User: The target is the head-tail connector protein from Dethiosulfovibrionaceae, and the binder is an antibody Fv. Heavy-chain residues carry the prefix H: and light-chain residues L:, numbered sequentially along each chain.

Target sequence: MTVTEPITLDEAKAHLRVEFADDDAYISALITAAREYAEAFQNRLIAARTWGEGETAPEGETVEPAGAMERQAMLLLIGHWYANREAVAVGASGSEVPLAATELLYFNRRWPV

Starting binder, the first reference: VH: QVQLVQSGAEVKKPGASVKVSCKASGYTFTDLYIHWVRQAPGQGLEYMGWIRPDNGKTNYAQKFQGRVTMTRDTSISTVYMEVRRLRSDDTAVYYCATGYDGLEVWGQGTLVTVSS VL: DIVMTQSPSSLSASVGDRVTITCRASQNVGIVLHWYQHEPGKAPKLLIYAASHLQGGVTSRFSGSGSGTDFTLTISTLQPEDFATYYCLQTLDFPPTFGGGTKVDIK

Here is the predicted structure of the unmutated complex.
């Protein structure tokens, strides 16, 4: 199963104002983390899934593609985590998620499962 | 205007079952989850679970797993909540509620009294 | 389950007083916390959603603040009609959980 991230590496780098490639793997990991965070927060799938040969899509899984608010929230998360890289490891506790990101994600949130 | 209207009060004996209805109006019934919340005498509000009217899926708080069943009839915009094997501590006012941002609209409540 | 602890459990205040009620979550709920007013014999009424957003039709005497684990409901100028029990509710994780309530009695 392959996920098509709503935020591309080039988009994330433009948002971060990063022109070098040294952090490409790190930024790609932040993109994935931001999408997973948004999906967990909203209790829904927002990124397209592609199933390989011999794989079957889970029955009842529905992808509702990320809209402008979800995309902006993911960019804010990526920016926040990138700026705090030296203070807090990616995914480590101790840094608050920006309120602006959670305000954007709240709008299309579904009830918790 | 969005409205939830519940069935009337019930008096039951321990071991019996009760089925409370909640009829929705003023919005597209399948757009919003219906939640159930109860309040026992002298106690606070207690969340029970939700049902999705579009597909009938449910989720119940652990305390109610195995004793509560929620169903719906989309043709009459109605949800049902059934509690089986009633005990005296199931005596409560039962509310249905719905909304996007929290629980915005509530039914009037249904008193269920369980006594020997 | 996320435990919501309200303080105080009850209070008495005079008309015109500023009243503050707090709610503490056992784990981070972000801003996904709501406040309700419950009068005896009536259904609960949503006052504040998502920590700080005033529900339509609710008097601006009510306000909410906080994020994460600590939240506050404030009544700026207590009125006789504010006699009720107030509850917080988190809906970040299933099951949604209410606080124990704060009963406000008017002197």
């Amino acid at each position: 199963m392959t996920v098509t991230e709503p935020i591309t590496l080039d988009e994330a780098k433009a948002h971060l104002r990063v022109e070098f490639a040294d952090d490409d793997a790190y930024i790609s990991a932040l993109i994935t983390a931001a999408r997973e965070y948004a999906e967990a927060f909203q209790n829904r799938l927002i990124a397209a899934r592609t199933w390989g040969e011999g794989e079957t899509a889970p029955e009842g899984e529905t992808v509702e593609p990320a809209g402008a608010m979800e995309r902006q929230a993911m960019l804010l998360l990526i920016g926040h985590w990138y700026a705090n890289r030296e203070a807090v490891a990616v995914g480590a506790s101790g840094s608050e998620v920006p309120l602006a990101a959670t305000e954007l994600l709240y709008f299309n949130r579904r009830w918790p499962v | 205007q969005v409205q939830l209207v519940q069935s009337g009060a019930e008096v039951k004996k321990p071991g019996a079952s009760v089925k409370v209805s909640c009829k929705a109006s003023g919005y597209t019934f399948t757009d919003l989850y219906i939640h159930w919340v109860r309040q026992a005498p002298g106690q606070g509000l207690e969340y029970m679970g939700w049902i999705r009217p579009d597909n009938g899926k449910t989720n119940y708080a652990q305390k109610f797993q195995g004793r509560v069943t929620m169903t719906r009839d989309t043709s009459i915009s109605t949800v049902y909540m059934e509690v089986r094997r009633l005990r005296s501590d199931d005596t409560a006012v039962y509310y249905c509620a719905t909304g996007y941002d929290g629980l915005e609209v509530w039914g009037q409540g249904t008193l269920v009294t369980v006594s020997s | 389950d996320i435990v919501m602890t309200q303080s105080p459990s009850s209070l008495s205040a005079s008309v015109g007083d500023r009243v503050t009620i707090t709610c503490r979550a056992s784990q981070n709920v972000g801003i996904v916390l709501h406040w309700y007013q419950h009068e005896p014999g009536k259904a609960p009424k949503l006052l504040i959603y998502a920590a700080s957003h005033l529900q339509g039709g609710v008097t601006s005497r009510f306000s909410g603040s906080g994020s994460g684990t600590d939240f506050t409901l404030t009544i700026s100028t207590l009125q006789p009609e504010d006699f009720a029990t107030y509850y917080c509710l988190q809906t970040l994780d299933f099951p949604p959980t209410f606080g124990g309530g704060t009963k406000v009695d008017i002197k």

Whether a change helps or hurts binding is a computer prediction here, as is every structure and contact, and no experiment has confirmed any of it.

The first variant carries one mutation, L:Y49F, in the light-chain framework. What does it do?

Model: L:Y49F is predicted to leave binding about unchanged, so the reference stays as it was. In the reference, L:Y49 packs against Y106 of the target, and F49 packs there too. The two side chains differ only by a hydroxyl group, so the aromatic ring is probably what matters in this contact.

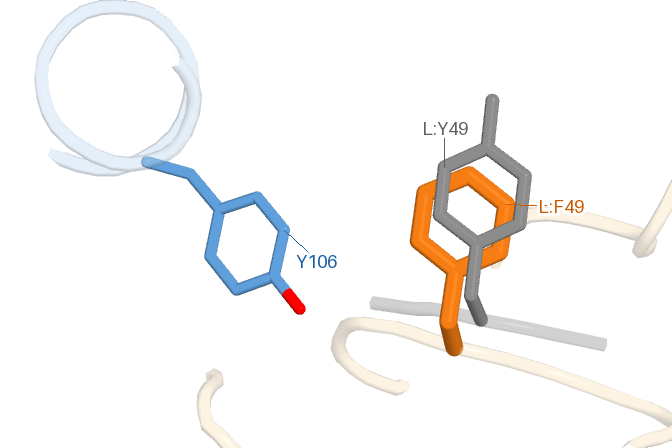
Close-up of L:Y49F, with the old side chain in gray, the new one in orange and target residue Y106 in blue. In every panel, a dashed line is a polar contact in that particular model; the text counts only contacts that most of the models share.

User: Next come two mutations together in CDR-H3, H:G99H and H:L103R. How does that variant fare?

Model: The pair is predicted to weaken binding by a large margin, and the reference is kept. There, H:L103 packs against target W111, while H:G99 only grazes the same tryptophan. With both mutations in place, the model finds no reliable placement for either residue, so the new contacts can't be read. Putting a charged arginine where a nonpolar leucine met an aromatic ring is a plausible cause, but G99H came with it and the two effects can't be separated.

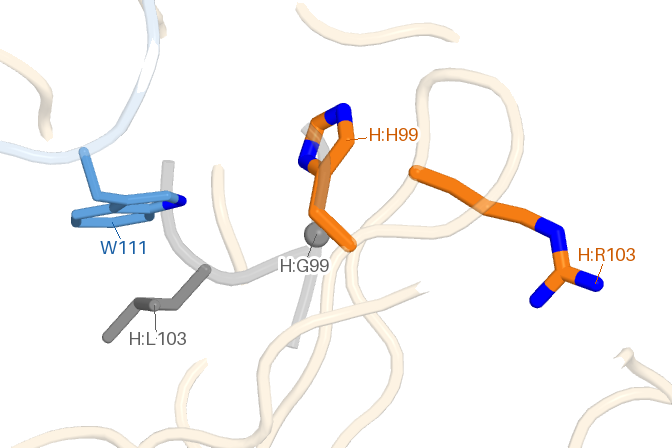
Close-up of H:G99H and H:L103R, the variant laid onto the earlier design's pose, with target residue W111.

User: Staying in CDR-H3, what about H:Y100K on its own?

Model: H:Y100K is predicted to strengthen binding, and it becomes part of the new reference. Y100 has no lasting contact with the target. K100 reaches it, its side chain forming a hydrogen bond to the backbone of target F107. A polar, flexible lysine seems better suited to this spot than a tyrosine that finds no partner. Because this is a single mutation, the predicted gain belongs to it alone.

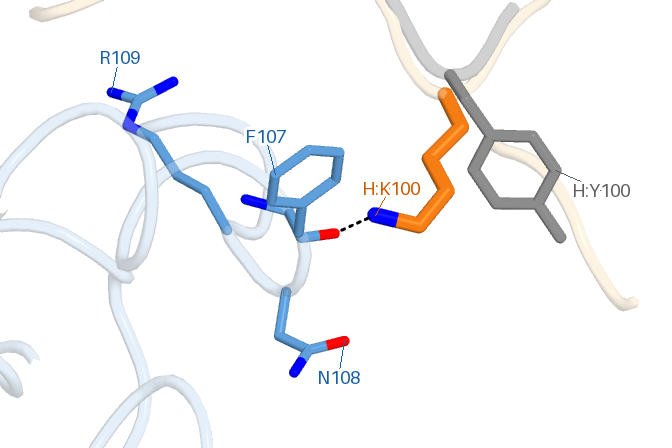
Close-up of H:Y100K, with target residues F107, N108 and R109.

User: The next variant pairs L:S52P in CDR-L2 with L:F94I in CDR-L3. What is the effect?

Model: Together they are predicted to diminish binding, so neither is carried forward. The direct contacts hardly change: position 52 touches target E103 only lightly before and after, and position 94 packs against target P112 and V113 as either phenylalanine or isoleucine. The losses appear on the heavy chain. The side-chain hydrogen bond from H:W50 to the backbone of P112 disappears, as does the backbone hydrogen bond from H:G99 to W111. H:R52 also no longer sits near the like-charged target R110. Isoleucine lacks the aromatic ring of phenylalanine and may support this region less well, though S52P could share the blame.

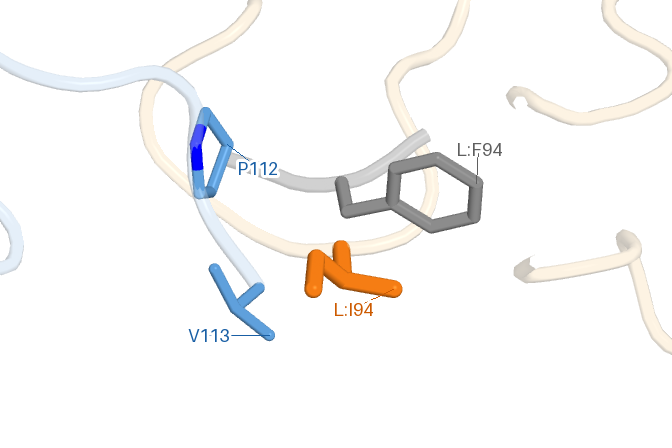
Close-up of L:F94I, with target residues P112 and V113.

User: Now H:K100Y, which restores the original tyrosine in CDR-H3, is combined with L:H53R in CDR-L2. Does the pair help or hurt?

Model: This variant is predicted to weaken binding, and the reference keeps K100 and H53. The lysine's hydrogen bond to the backbone of target F107 is gone, and Y100 only brushes target W111. On the light chain, H53 gives up its hydrogen bond to target E103, and R53 makes only slight contact with E103 and Y106. L:H34 also stops packing against Y106. Undoing Y100K, which helped by itself, probably explains part of the drop. How much H53R adds is unknown.

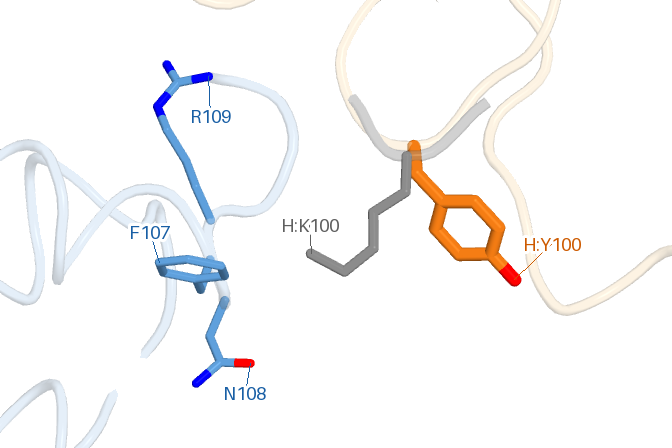
Close-up of H:K100Y, with target residues F107, N108 and R109.

User: What happens with L:I31H, a single mutation in CDR-L1?

Model: L:I31H is predicted to make no real difference to binding, and the reference stands. I31 packs against target T102 and E103, whereas H31 keeps only the T102 contact. Elsewhere, L:L92 no longer packs against target F41. Since these losses carry no predicted penalty, the nonpolar side chain at 31 is probably not essential.

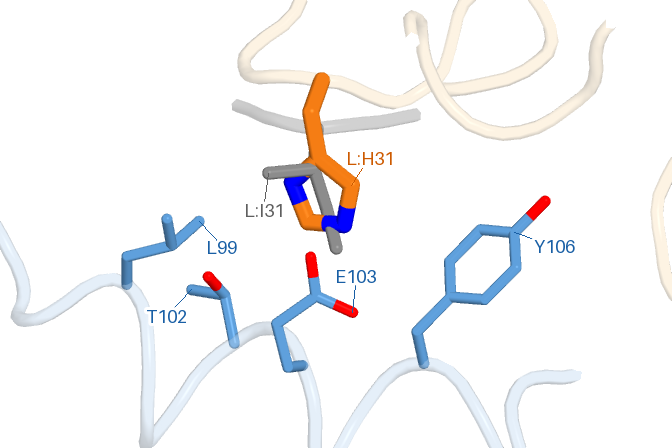
Close-up of L:I31H, with target residues L99, T102, E103 and Y106.

User: Another pair: H:D101L in CDR-H3 and L:F94R in CDR-L3. What is the prediction?

Model: Binding is predicted to be much weaker with this pair, and the reference doesn't change. In it, H:D101 packs against target Y106 and L:F94 against target P112 and V113. The model can't place either replacement with confidence. A charged arginine is likely a poor match for the nonpolar surface of P112 and V113, but D101L was changed at the same time, so the damage can't be assigned to one of them.

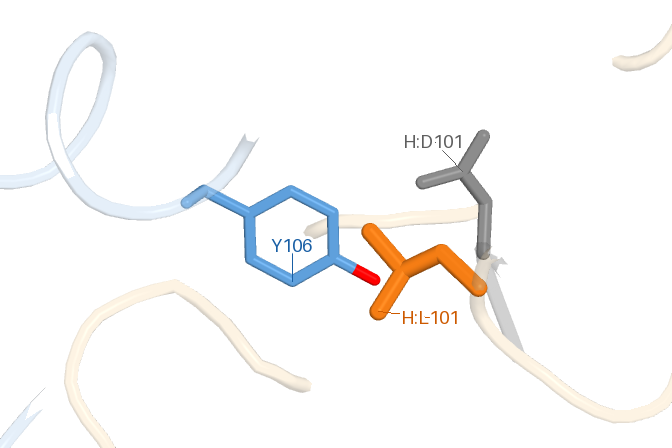
Close-up of H:D101L, the variant laid onto the earlier design's pose, with target residue Y106.

User: And H:N59Y, alone in CDR-H2?

Model: For H:N59Y, predicted binding stays about level, so N59 is retained. The asparagine makes only slight contact with target V113, while the larger tyrosine packs against it properly. The added contact brings no predicted benefit, and the contacts don't say why.

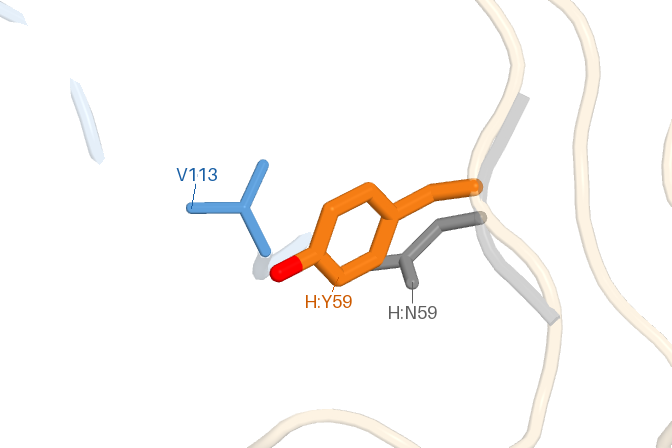
Close-up of H:N59Y, with target residue V113.

User: Next, H:W50Y in CDR-H2 goes together with H:G99P in CDR-H3. How does the variant compare with the reference?

Model: It is predicted to diminish binding severely, and the reference is kept. H:W50 does two jobs there: its side chain hydrogen-bonds to the backbone of target P112 and packs against V113. H:G99 makes a backbone hydrogen bond to target W111. Neither new residue gets a trustworthy position in the model. Tyrosine is smaller than tryptophan and may not fill the same space, but the G99P change is just as open to suspicion.

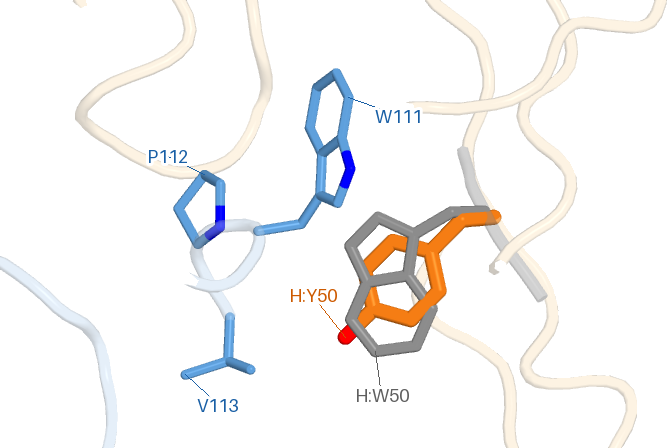
Close-up of H:W50Y, the variant laid onto the earlier design's pose, with target residues W111, P112 and V113.

User: What about H:D101N in CDR-H3 with L:L92M in CDR-L3?

Model: This pair is predicted to boost binding, and both mutations enter the new reference. The listed contacts look the same before and after. Position 101 packs against target Y106 as aspartate or asparagine. Position 92 packs against target F41 and makes a backbone hydrogen bond to R109 as leucine or methionine. D101N does remove a negative charge, which may matter, but the contacts don't explain the gain or show which mutation supplies it.

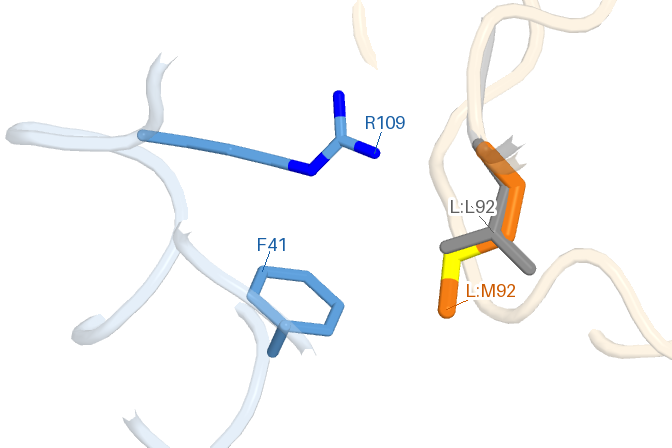
Close-up of L:L92M, with target residues F41 and R109.

User: Then H:Y33S in CDR-H1 and H:K57R in CDR-H2, made together?

Model: The two are predicted to weaken binding, so the reference is unchanged. H:Y33 packs against target W111, but S33 has no lasting contact with the target. Position 57 is marginal either way: K57 lightly touches target G60, and R57 lightly touches V113 instead. L:P96 gains packing on W111, evidently not enough to compensate. Losing an aromatic side chain beside W111 is the likelier cause, since K57R preserves the positive charge, but the pair doesn't prove it.

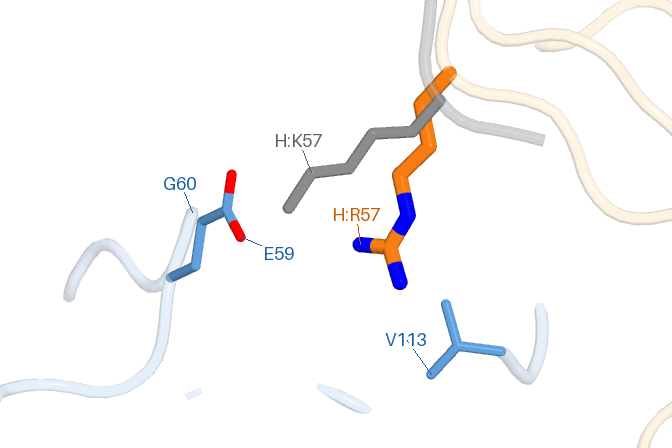
Close-up of H:K57R, with target residues E59, G60 and V113.

User: Back to CDR-L1 with L:I31A, this time alongside L:D93E in CDR-L3. What is expected?

Model: A large predicted loss of binding, so I31 and D93 both stay. In the reference, I31 packs against target T102 and E103, and D93 barely reaches target P112. The model gives no dependable pose for either new residue. Alanine is much smaller than isoleucine and may leave a gap, yet I31H cost nothing by itself. The share due to each mutation remains open.

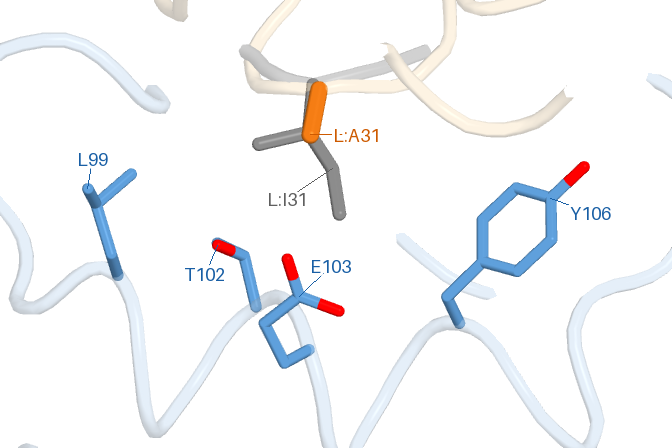
Close-up of L:I31A, the variant laid onto the earlier design's pose, with target residues L99, T102, E103 and Y106.

User: And L:I31N, with nothing else changed?

Model: L:I31N is predicted to bind about as well as the reference, which remains in place. The isoleucine's packing on target T102 and E103 gives way to faint contacts with F41, T102, E103 and Y106. The hydrogen bond from H:K100 to the backbone of F107 is also missing from this model. Position 31 therefore appears to tolerate a polar side chain, though the contacts don't show what offsets the lost bond.

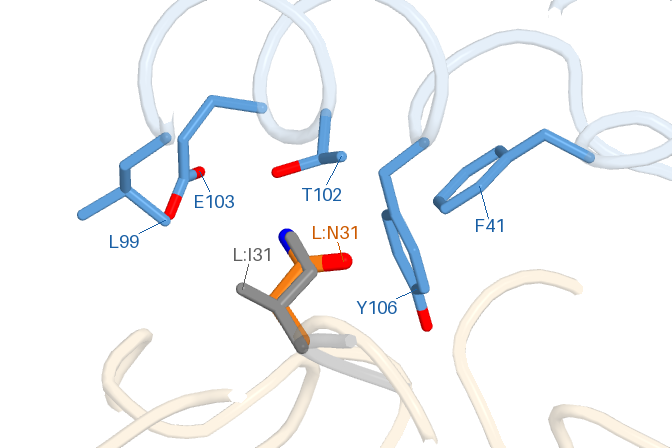
Close-up of L:I31N, with target residues F41, L99, T102, E103 and Y106.

User: The next variant joins H:N55I in CDR-H2 with L:P96L in CDR-L3. Which way does it go?

Model: It is predicted to strengthen binding, and both mutations join the new reference. L:P96 has no steady contact in the previous reference, whereas L96 packs against target W111 and P112. H:N55 also lacks a steady contact, and I55 merely skims target G60. Nearby, the side chain of H:R52 gains a hydrogen bond to the backbone of G60. A larger nonpolar side chain at L:96 seems to suit the surface of W111 and P112, but N55I may contribute too.

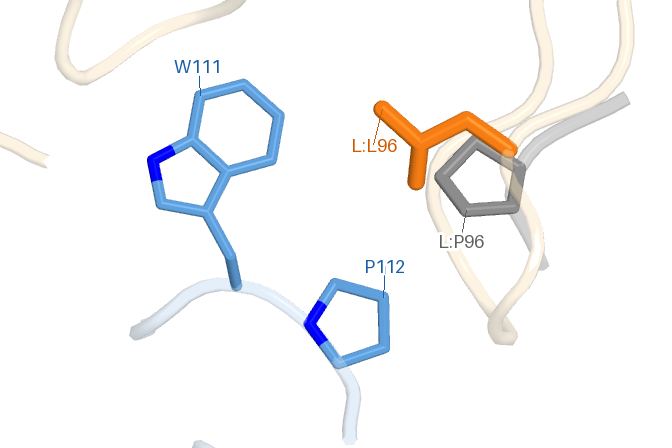
Close-up of L:P96L, with target residues W111 and P112.

User: What does H:N101G do in CDR-H3?

Model: H:N101G is predicted to leave binding roughly where it was, and N101 is kept. N101 makes a backbone hydrogen bond to target Y106 and packs against it. G101 preserves the hydrogen bond but, with no side chain, loses the packing. L:V32 stops packing on Y106 as well. The backbone bond may be the more important part of this contact.

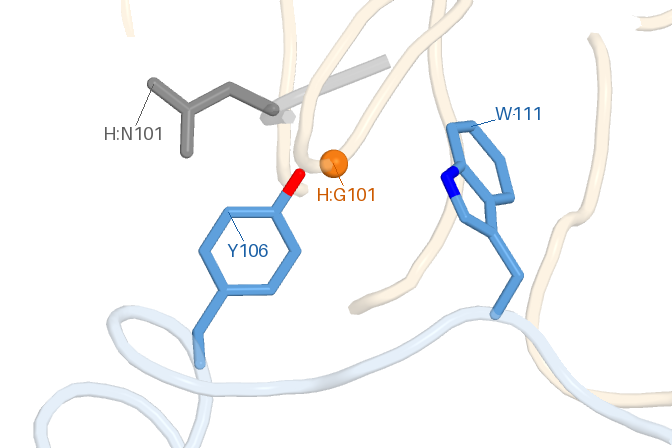
Close-up of H:N101G, with target residues Y106 and W111.

User: Which design comes out best overall?

Model: The best is the current reference, which carries H:N55I, H:Y100K, H:D101N, L:L92M and L:P96L. It is predicted to bind far more strongly than the starting design, though confidence in its modelled interface is only moderate.

Final binder: VH: QVQLVQSGAEVKKPGASVKVSCKASGYTFTDLYIHWVRQAPGQGLEYMGWIRPDIGKTNYAQKFQGRVTMTRDTSISTVYMEVRRLRSDDTAVYYCATGKNGLEVWGQGTLVTVSS VL: DIVMTQSPSSLSASVGDRVTITCRASQNVGIVLHWYQHEPGKAPKLLIYAASHLQGGVTSRFSGSGSGTDFTLTISTLQPEDFATYYCLQTMDFPLTFGGGTKVDIK

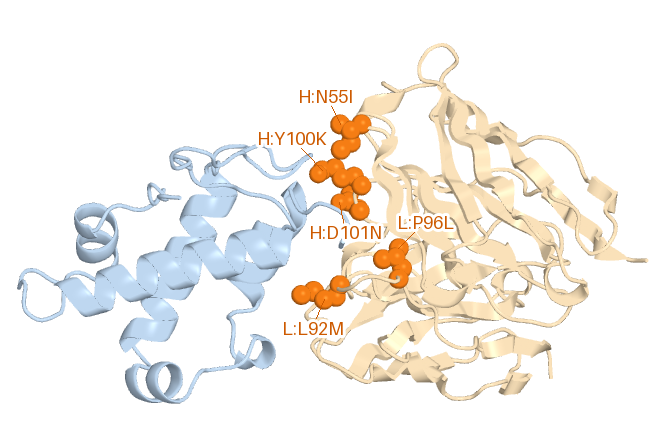
The whole final complex, with the target in pale blue, the binder in pale orange and the side chains that differ from the start as orange spheres.

User: So what does this target want from a binder?

Model: The predictions favor nonpolar and aromatic side chains around target W111, P112 and V113. H:Y33, H:H35, H:L103 and L:L96 gather at W111, with L96 also reaching P112, while H:W50 and L:F94 cover P112 and V113. Variants that changed Y33, W50, F94 or L103 were all predicted to be weaker, but always with a second mutation present, so these positions are best kept rather than proven essential. Arginine at L:94 or H:103 looks especially risky.

Target Y106 is met by L:V32, L:H34, L:Y49 and L:A50, along with H:101. An aromatic ring suffices at L:49. At H:101, asparagine and glycine are predicted to do equally well, while leucine appeared only in a much weaker pair.

Polar contacts complete the interface. Lysine at H:100 is the clearest single gain, probably through the backbone of F107, although L:I31N lost that bond at no predicted cost. L:H53 is worth keeping for its hydrogen bond to E103. H:G99 is best left alone, since both variants that replaced it fell sharply. L:T91 and L:M92 hold R109 through their backbones.

Some positions offer more freedom. L:31 accepts histidine or asparagine, with alanine doubtful, and H:59 accepts tyrosine without benefit. Above all, avoid placing charge against the nonpolar patch, and don't assume that an extra contact means stronger predicted binding.